Designing a minibinder against a stress responsive A/B barrel protein

The site on this target, a stress responsive A/B barrel domain-containing protein from Oscillatoriales, posed a problem of mixed chemistry. Greasy side chains on its helices and strands lay among polar and charged ones, so a binder had to cover nonpolar surface without stranding groups that need hydrogen bonds. All structures and binding outcomes here were computed, not measured.

Target sequence: MPKIPLTSLGGLLIVAAFKLGQMNPTVAIASNPEPPSPSEPPVHHIVLIKLQPDVTPEEIEQTIEDNRRLISAIPGVLEVSLGPKARDDREVHLKDYDLGLYVKLSNNADLDIYGPHPNHQEFLARNRSKIANIRVIDFYGE

Starting binder, 64 residues: QTLYQRKKSLFKEYQNGMSYEEMAERFKRILKEAEERGEKNFMKVDVDKMSEDELVLYLKLQFI

A model of the two together, with the target as the first chain:
């Protein structure tokens, strides 16, 4: 009995798994690209950052780049943004902050991956001395 | 229990009324144990050189 050719068997299983869009070669639940279940919506993580008074524009640029490089690569992070206020000229605007940080996570459980992740800890190590305070909201949404 | 989980739990106990002195002592022990284990995923700090406000900020920033 000839053994199944290595290239034929391995290739078929790998190709079938990729064609079905998932890493489970025995279960063809290559999920259609439909959105996640309504019981597990994305989470929007928003941080208002107050900077230390001596932080320079160059140091802010480094922090923005660190967010783009380190935080965007964390599993479950769908979007990142970090930048200065766009406006604060209305009565209802929060005024006592310098940078807004936005991270979209694929679901609530991913917050528990995000916090301890090495990239998040490196972001902290590189940037915590620039930060005087934070205020955080986390909310569901599509 | 990971270093992150220990820091998070400690900060929660502080927010729920643990004294600063007890929180600072426990945090020093957590850091010492992490160093003894050779852990690389934490920033070393000298707790004895930090004010209460600085240490509280350090722990708060875990949630950024």
């Amino acid at each position: 009995m000839p053994k199944i050719p290595l290239t034929s068997l391995g290739g078929l299983l790998i190709v079938a798994a990729f064609k079905l869009g998932q890493m489970n070669p025995t279960v063809a639940i290559a999920s259609n690209p439909e959105p996640p279940s309504p019981s597990e919506p994305p989470v929007h993580h928003i941080v208002l950052i107050k900077l230390q008074p001596d932080v320079t524009p160059e140091e802010i640029e480094q922090t923005i780049e660190d967010n783009r490089r380190l935080i965007s690569a964390i599993p479950g992070v769908l979007e990142v943004s970090l930048g200065p206020k766009a406006r604060d000229d209305r009565e209802v605007h929060l005024k006592d902050y310098d940078l807004g940080l936005y991270v979209k996570l694929s679901n609530n459980a991913d917050l528990d991956i995000y916090g301890p992740h090495p990239n998040h800890q490196e972001f902290l190590a590189r940037n915590r001395s620039k930060i005087a305070n934070i205020r955080v909201i986390d909310f569901y949404g599509e | 229990q990971t270093l992150y989980q220990r820091k998070k739990s400690l900060f929660k106990e502080y927010q729920n009324g643990m004294s600063y002195e007890e929180m600072a002592e426990r945090f020093k022990r957590i850091l010492k144990e992490a160093e003894e284990r050779g852990e690389k995923n934490f920033m070393k700090v000298d707790v004895d050189k930090m004010s209460e406000d600085e240490l509280v900020l350090y722990l708060k920033l875990q949630f950024i």

The binder started with its third helix against the target's Arg128 and Ile131 to Ile134. Its terminal residue, Ile64, lay among the target's Val47, Ile49, Phe123, Leu124 and Ile134, with backbone hydrogen bonds to His45, Tyr114 and His120. Every mutation below was made in the binder, on the running best.

Design 1 combined Y4R, N41L and I64D, which would seem to have left predicted affinity far lower. No reliable complex emerged. Aspartate put a charge where the binder's Ile64 had met nonpolar side chains, a plausible cause, though the changes in the first helix and the loop could also have contributed.

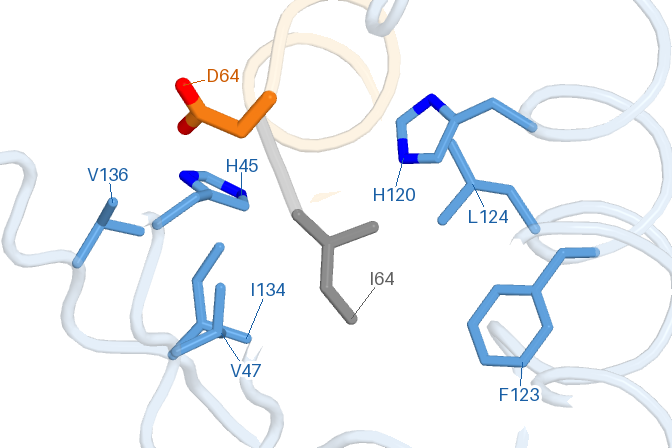
I64D near the target's Val47, Phe123, Leu124 and Ile134, with the old side chain gray, the new one orange and target residues blue. Dashes in these pictures mark polar contacts in a single prediction; the text counts only contacts that most of the models share.

Design 2 brought Y4F, L57F and I64E, and the predicted consequence for complex formation was a large loss. Again the binder found no dependable placement. Glutamate reaches farther than aspartate but is similarly costly to bury, although the two new phenylalanines were not tested separately.

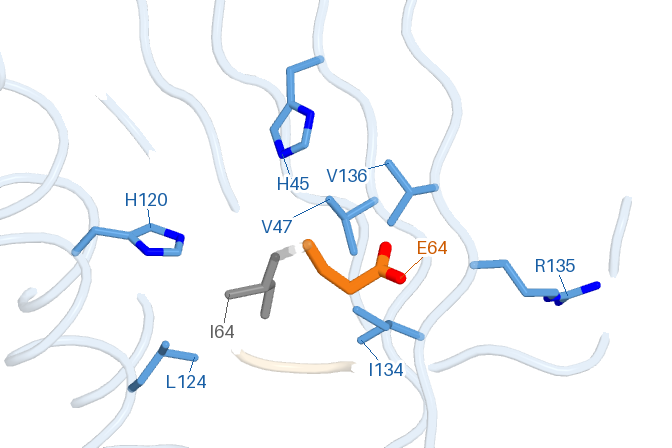
I64E, laid onto the earlier design's pose, near the target's Val47, Leu124 and Ile134.

With K60I and Q62Y in design 3, predicted affinity sank far below the running best. On the third helix, Lys60 had hydrogen-bonded to the target's Asn133, and Gln62 to its Gln121. Replacing both polar partners may explain why no convincing complex formed.

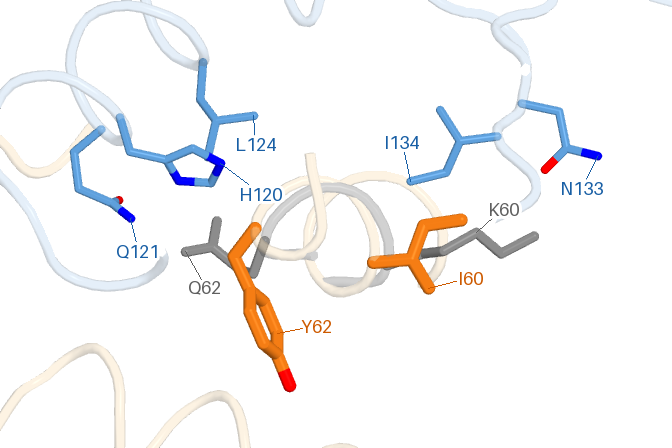
Q62Y and K60I, laid onto the earlier design's pose, near the target's Gln121, Asn133 and Ile134.

My reading of the prediction for design 4 was that M23T, F27L and F42Y greatly strengthened binding, and it became the running best. Positions 23 and 27, on the second helix, made no lasting target contact before or after, and the loop's new Tyr42 only grazed the target's Ala125. The binder's Met43 shifted from Ala125 to Leu124, its Val45 reached Arg128, and its Gln62 lost the bond to Gln121. These changes did not readily explain so large a gain.

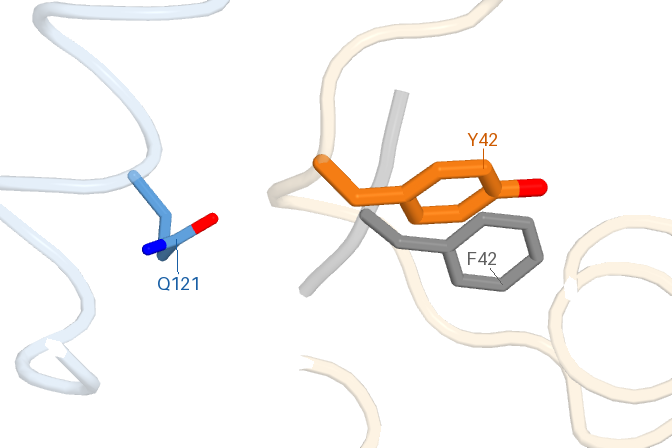
F42Y beside the target's Gln121.

Design 5 carried Y4H and N41H, which seemed to leave predicted affinity about where it was, so they were not kept. His4 preserved tyrosine's contact with the target's Gly115 and Pro116 and added a hydrogen bond to the Gly115 backbone. His41 gave up asparagine's contact with the target's Gln121, while the binder's Tyr42 settled against Pro118, Gln121 and Glu122. Gains and losses may have cancelled.

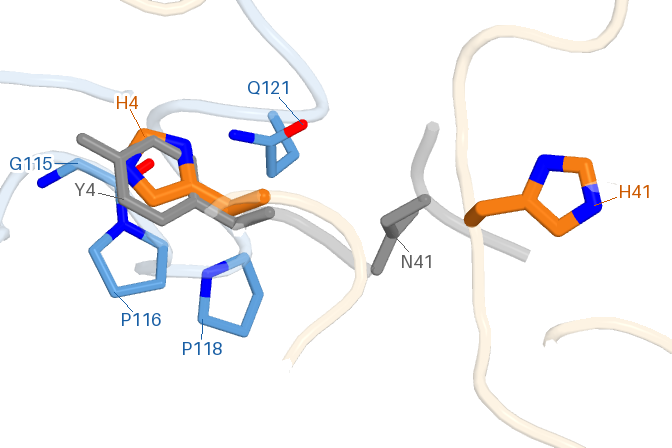
Y4H and N41H near the target's Gly115, Pro116, Pro118 and Gln121.

For Y4R and L57G in design 6, the computed consequence was a large loss, with no trustworthy complex. Arginine replaced a ring suited to lying against the target's Pro116. Glycine removed the side chain that had covered its Ala132, and may also have loosened the binder's third helix.

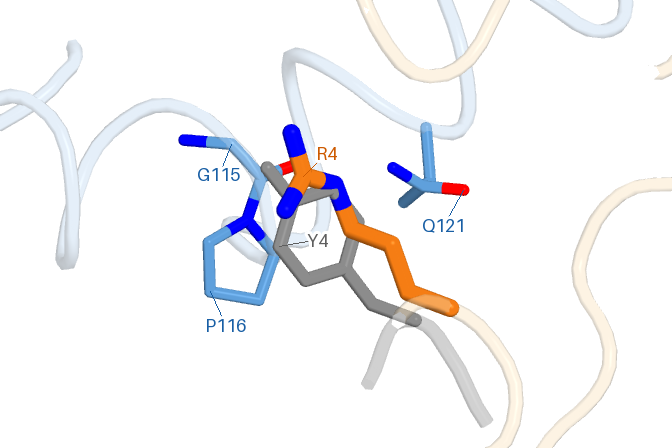
Y4R near the target's Gly115, Pro116 and Gln121.

Design 7, the N41R, Y42W and L57Y variant, fell far below the running best in predicted affinity. It had no credible bound arrangement. All three side chains grew, so crowding near the target's Gln121 or Ala132 was possible, but there were no contacts to check.

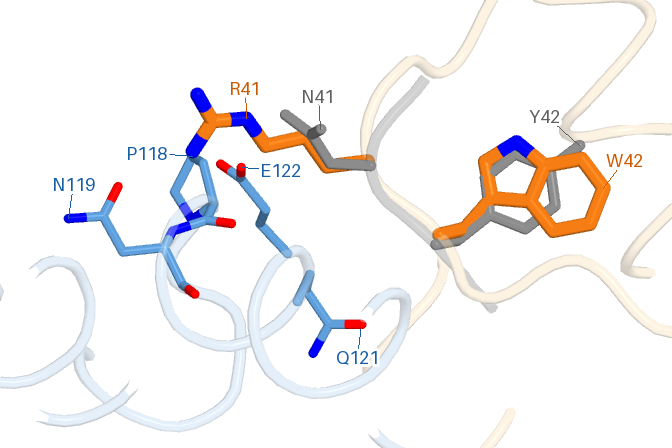
N41R and Y42W, laid onto the earlier design's pose, near the target's Pro118, Gln121 and Glu122.

In design 8, I took N41Y, L57A and L61V to weaken modelled binding. Tyr41 spread across the target's Pro118, Gln121 and Glu122, but the shortened helix residues withdrew. Ala57 only skimmed Ile131 and Ala132, and Val61 kept Ile131 while losing Arg128 and Ile134. The extra loop contact apparently could not pay for thinner helix packing.

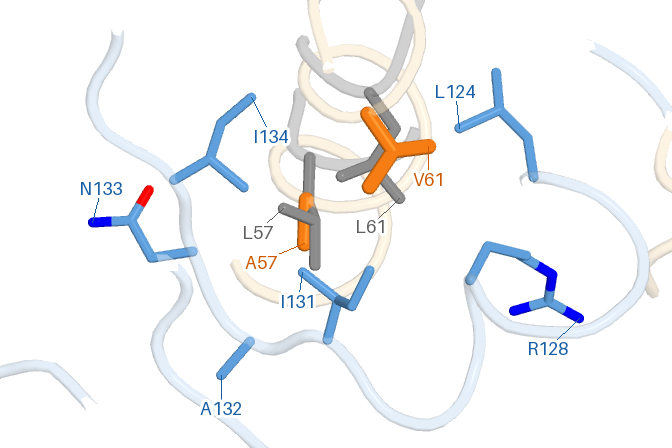
L61V and L57A near the target's Arg128, Ile131, Ala132 and Ile134.

Y4W, Y58F and I64A, in design 9, appeared to leave predicted affinity lower. Trp4 met the same target residues as tyrosine, and Phe58 lost a faint contact with Arg128. Ala64 retained backbone bonds to the target's Tyr114 and His120 but lost the one to His45, along with the packing against Phe123, Leu124 and Ile134. An underfilled pocket was the likeliest explanation.

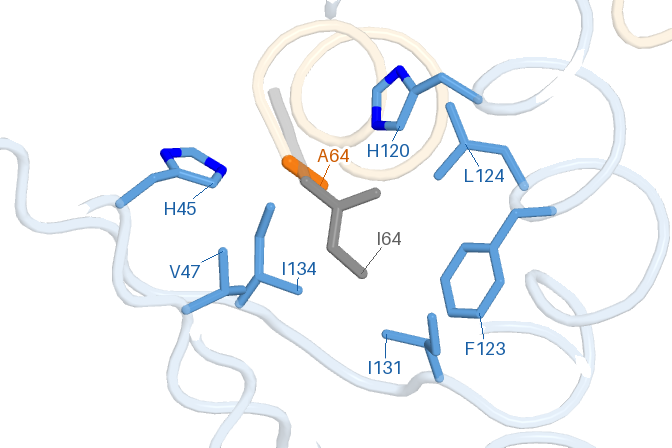
I64A near the target's Phe123, Leu124 and Ile134.

Design 10 paired L61M with Q62Y, and the predicted result was a large loss. Met61 still met the target's Arg128 and Ile131 but no longer Ile134. Tyr62 rested on Gln121 and Leu124, which glutamine had only brushed. Branched leucine may have fitted better than flexible methionine, or the added ring may have been a poor fit.

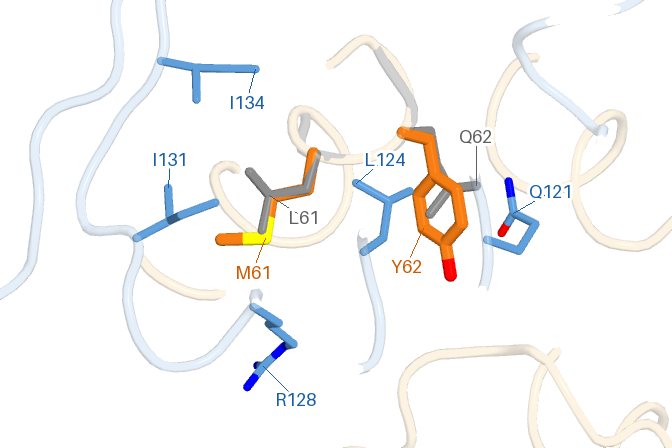
L61M and Q62Y near the target's Gln121, Leu124, Ile131 and Ile134.

The expected affinity of design 11, with Y4L and F63M, dropped far below the running best. Leu4 still lay on the target's Gly115 and Pro116, and Met63, on the third helix, stayed as loosely associated with His45, Ile134 and Val136 as phenylalanine had. Two aromatic rings were gone, but the contacts did not account for the drop.

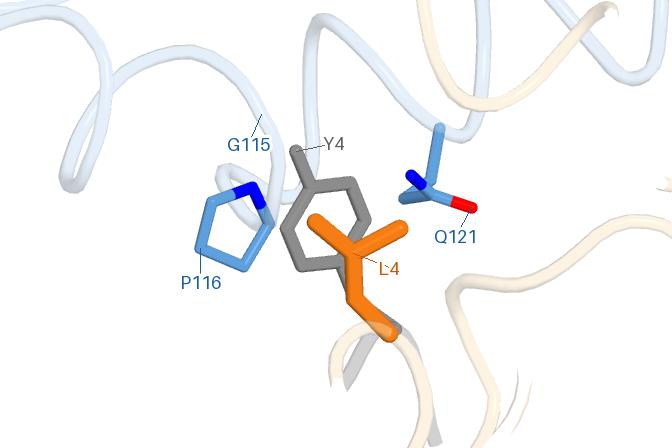
Y4L near the target's Gly115 and Pro116.

From the model of design 12, I judged that L57I and I64L strengthened binding, and both were carried forward. Ile57 added the target's Asn133 to its contact with Ala132. Leu64 reached the target's Leu101 while keeping Phe123, Leu124 and Ile134, though it lost the backbone bond to His45. The binder's Gln62 also regained its bond to Gln121. Moving a branch point reshapes a side chain without enlarging it, and either swap could have improved the fit.

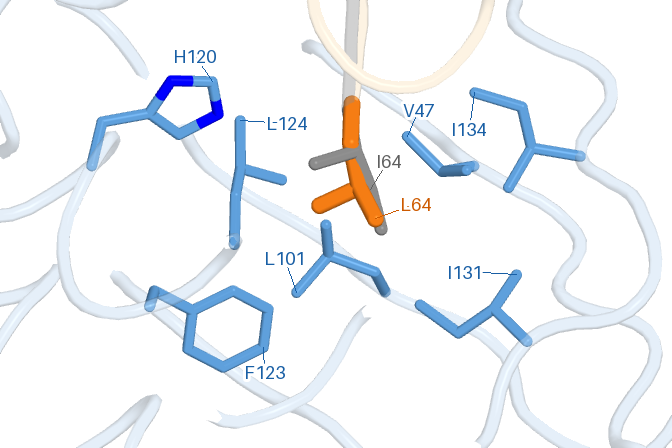
I64L among the target's Leu101, Phe123, Leu124 and Ile134.

Design 13 introduced N41K, M43R and L64F, which seemed to lower predicted affinity. Phe64 added the target's Val47 and Ile49 and traded the Tyr114 backbone bond for one to His45. Lys41 made no lasting contact. Arg43 left methionine's place on Leu124 and Arg128 and approached the target's Arg126, so repulsion may have outweighed any benefit from a fuller pocket.

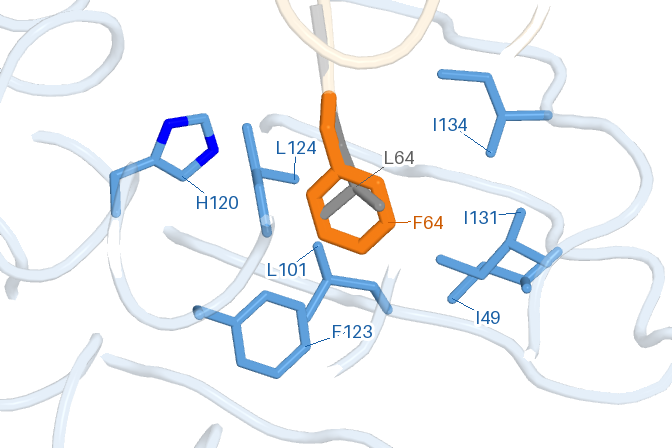
L64F among the target's Ile49, Leu101, Phe123 and Ile134.

M43I and Y58W made up design 14, and their computed effect on complex formation was a large loss. Ile43 moved off the target's Arg128 toward Gln121 and Ala125, keeping Leu124. Trp58 leaned more firmly on Arg128, while the binder's Val45 lost touch with it. Methionine's long, unbranched chain may have suited this surface better, though the bulkier ring could also have been responsible.

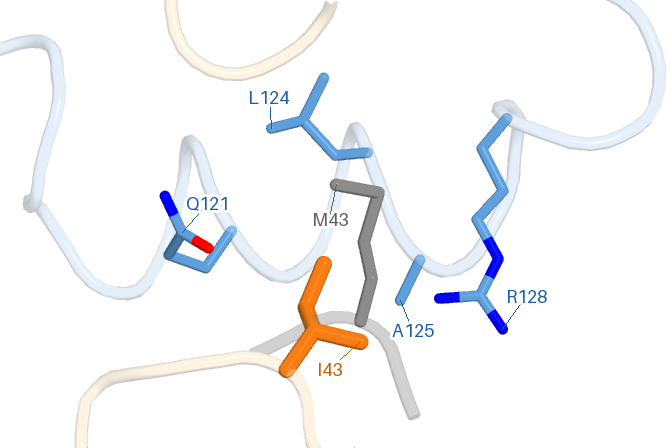
M43I near the target's Gln121, Leu124, Ala125 and Arg128.

With N41D and F63Y, design 15 rose above the running best in predicted affinity and replaced it. Asp41 made no lasting target contact, and Tyr63 only skirted His45, Ile134 and Val136, as phenylalanine had. Elsewhere, the binder's Tyr42 settled on Pro118 and Gln121, and its Ile57 gained Ile131. The benefit may therefore have been indirect.

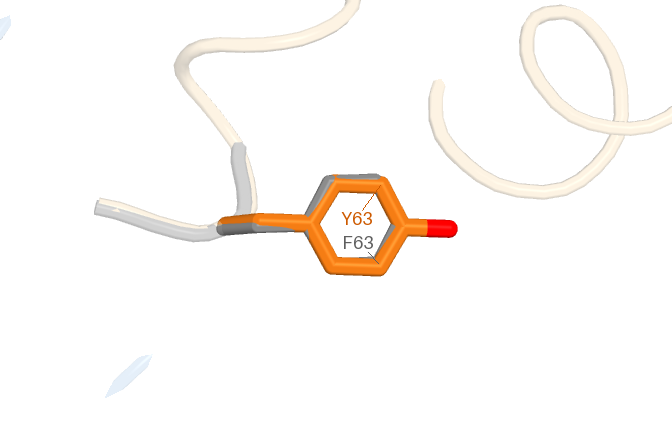
F63Y, with no target residue close enough to be drawn.

My reading of design 16 was that Y4H, K60Y and Q62V greatly weakened predicted binding. His4 kept its contacts and had been tolerated in design 5, which pointed to the other two mutations. Tyr60 lost lysine's hydrogen bonds to the target's Asn133 and the Ile134 backbone, and Val62 could not bond to Gln121.

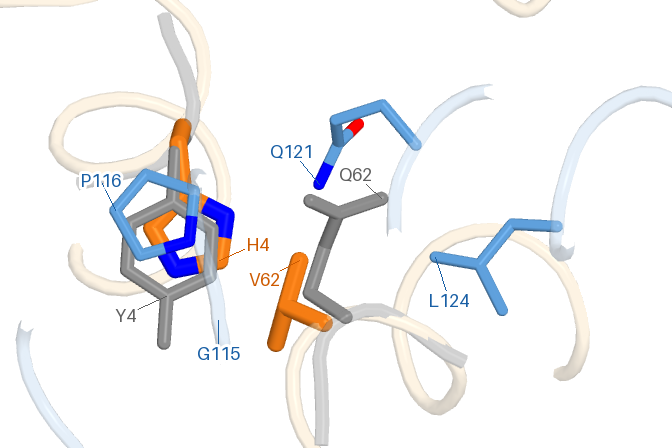
Y4H and Q62V near the target's Gly115, Pro116 and Gln121.

In design 17, Y42F and K60F appeared to leave modelled affinity far lower. Phe42 preserved the contacts with the target's Pro118 and Gln121. Phe60 lay against Asn133 and Ile134 but could not supply lysine's hydrogen bonds, and the binder's Ile57 lost Ile131 and Asn133. All three replacements of Lys60 had accompanied large losses, suggesting that its amino group mattered, although the Tyr42 hydroxyl might have too.

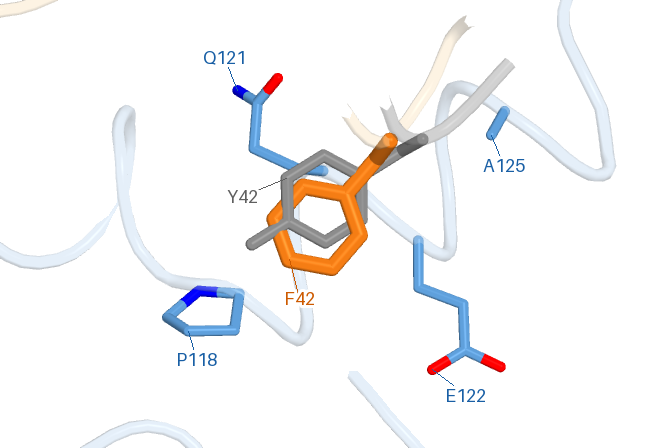
Y42F near the target's Pro118, Gln121 and Glu122.

Design 18 joined Y4W to M43R, and the predicted consequence was a loss. Trp4 reached no new target residues. Arg43 gave up Leu124 and Ala125 and placed its positive charge beside the target's Arg128, echoing the repulsion suspected in design 13.

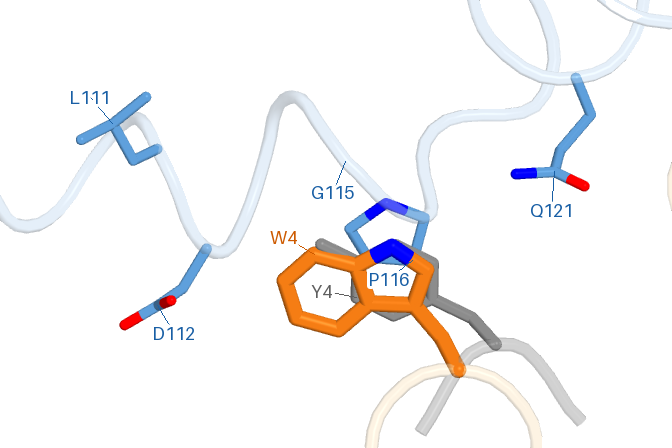
Y4W near the target's Gly115 and Pro116.

Design 15 was the best overall, with a confidently modelled interface and predicted binding far better than the start. It carried M23T, F27L, N41D, F42Y, L57I, F63Y and I64L.

Final binder: QTLYQRKKSLFKEYQNGMSYEETAERLKRILKEAEERGEKDYMKVDVDKMSEDELVIYLKLQYL

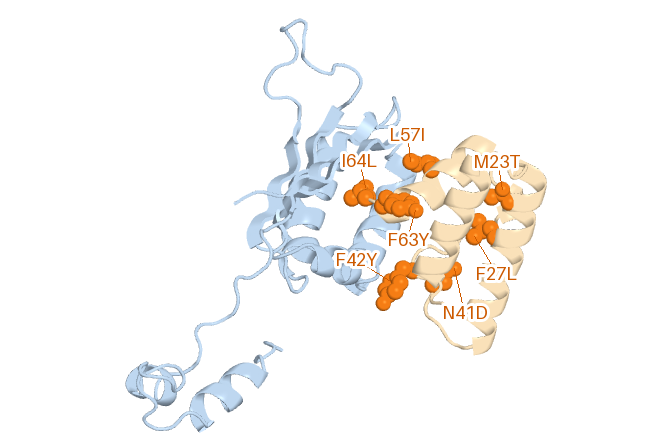
The final complex, with the target pale blue, the binder pale orange and side chains that differ from the start as orange spheres.

Because mutations always came in groups, each preference remained an inference. The predictions favored leucine at binder position 64, filling the target's Leu101, Phe123, Leu124 and Ile134 pocket while its backbone bonded to Tyr114 and His120. On the third helix they favored branched nonpolar Ile57 and Leu61 along the target's Ile131 to Ile134, Tyr58 against Arg128, and Lys60 and Gln62 as hydrogen-bond partners for Asn133 and Gln121. Elsewhere they favored binder Tyr42 over Pro118, flexible, uncharged Met43 beside Arg128, and a modest ring, tyrosine or possibly histidine, at position 4 against Pro116. They argued against acidic or tiny side chains at 64, shrinking 57 or 61, large rings at 57, nonpolar or aromatic replacements at 60 and 62, and positive charge at 43.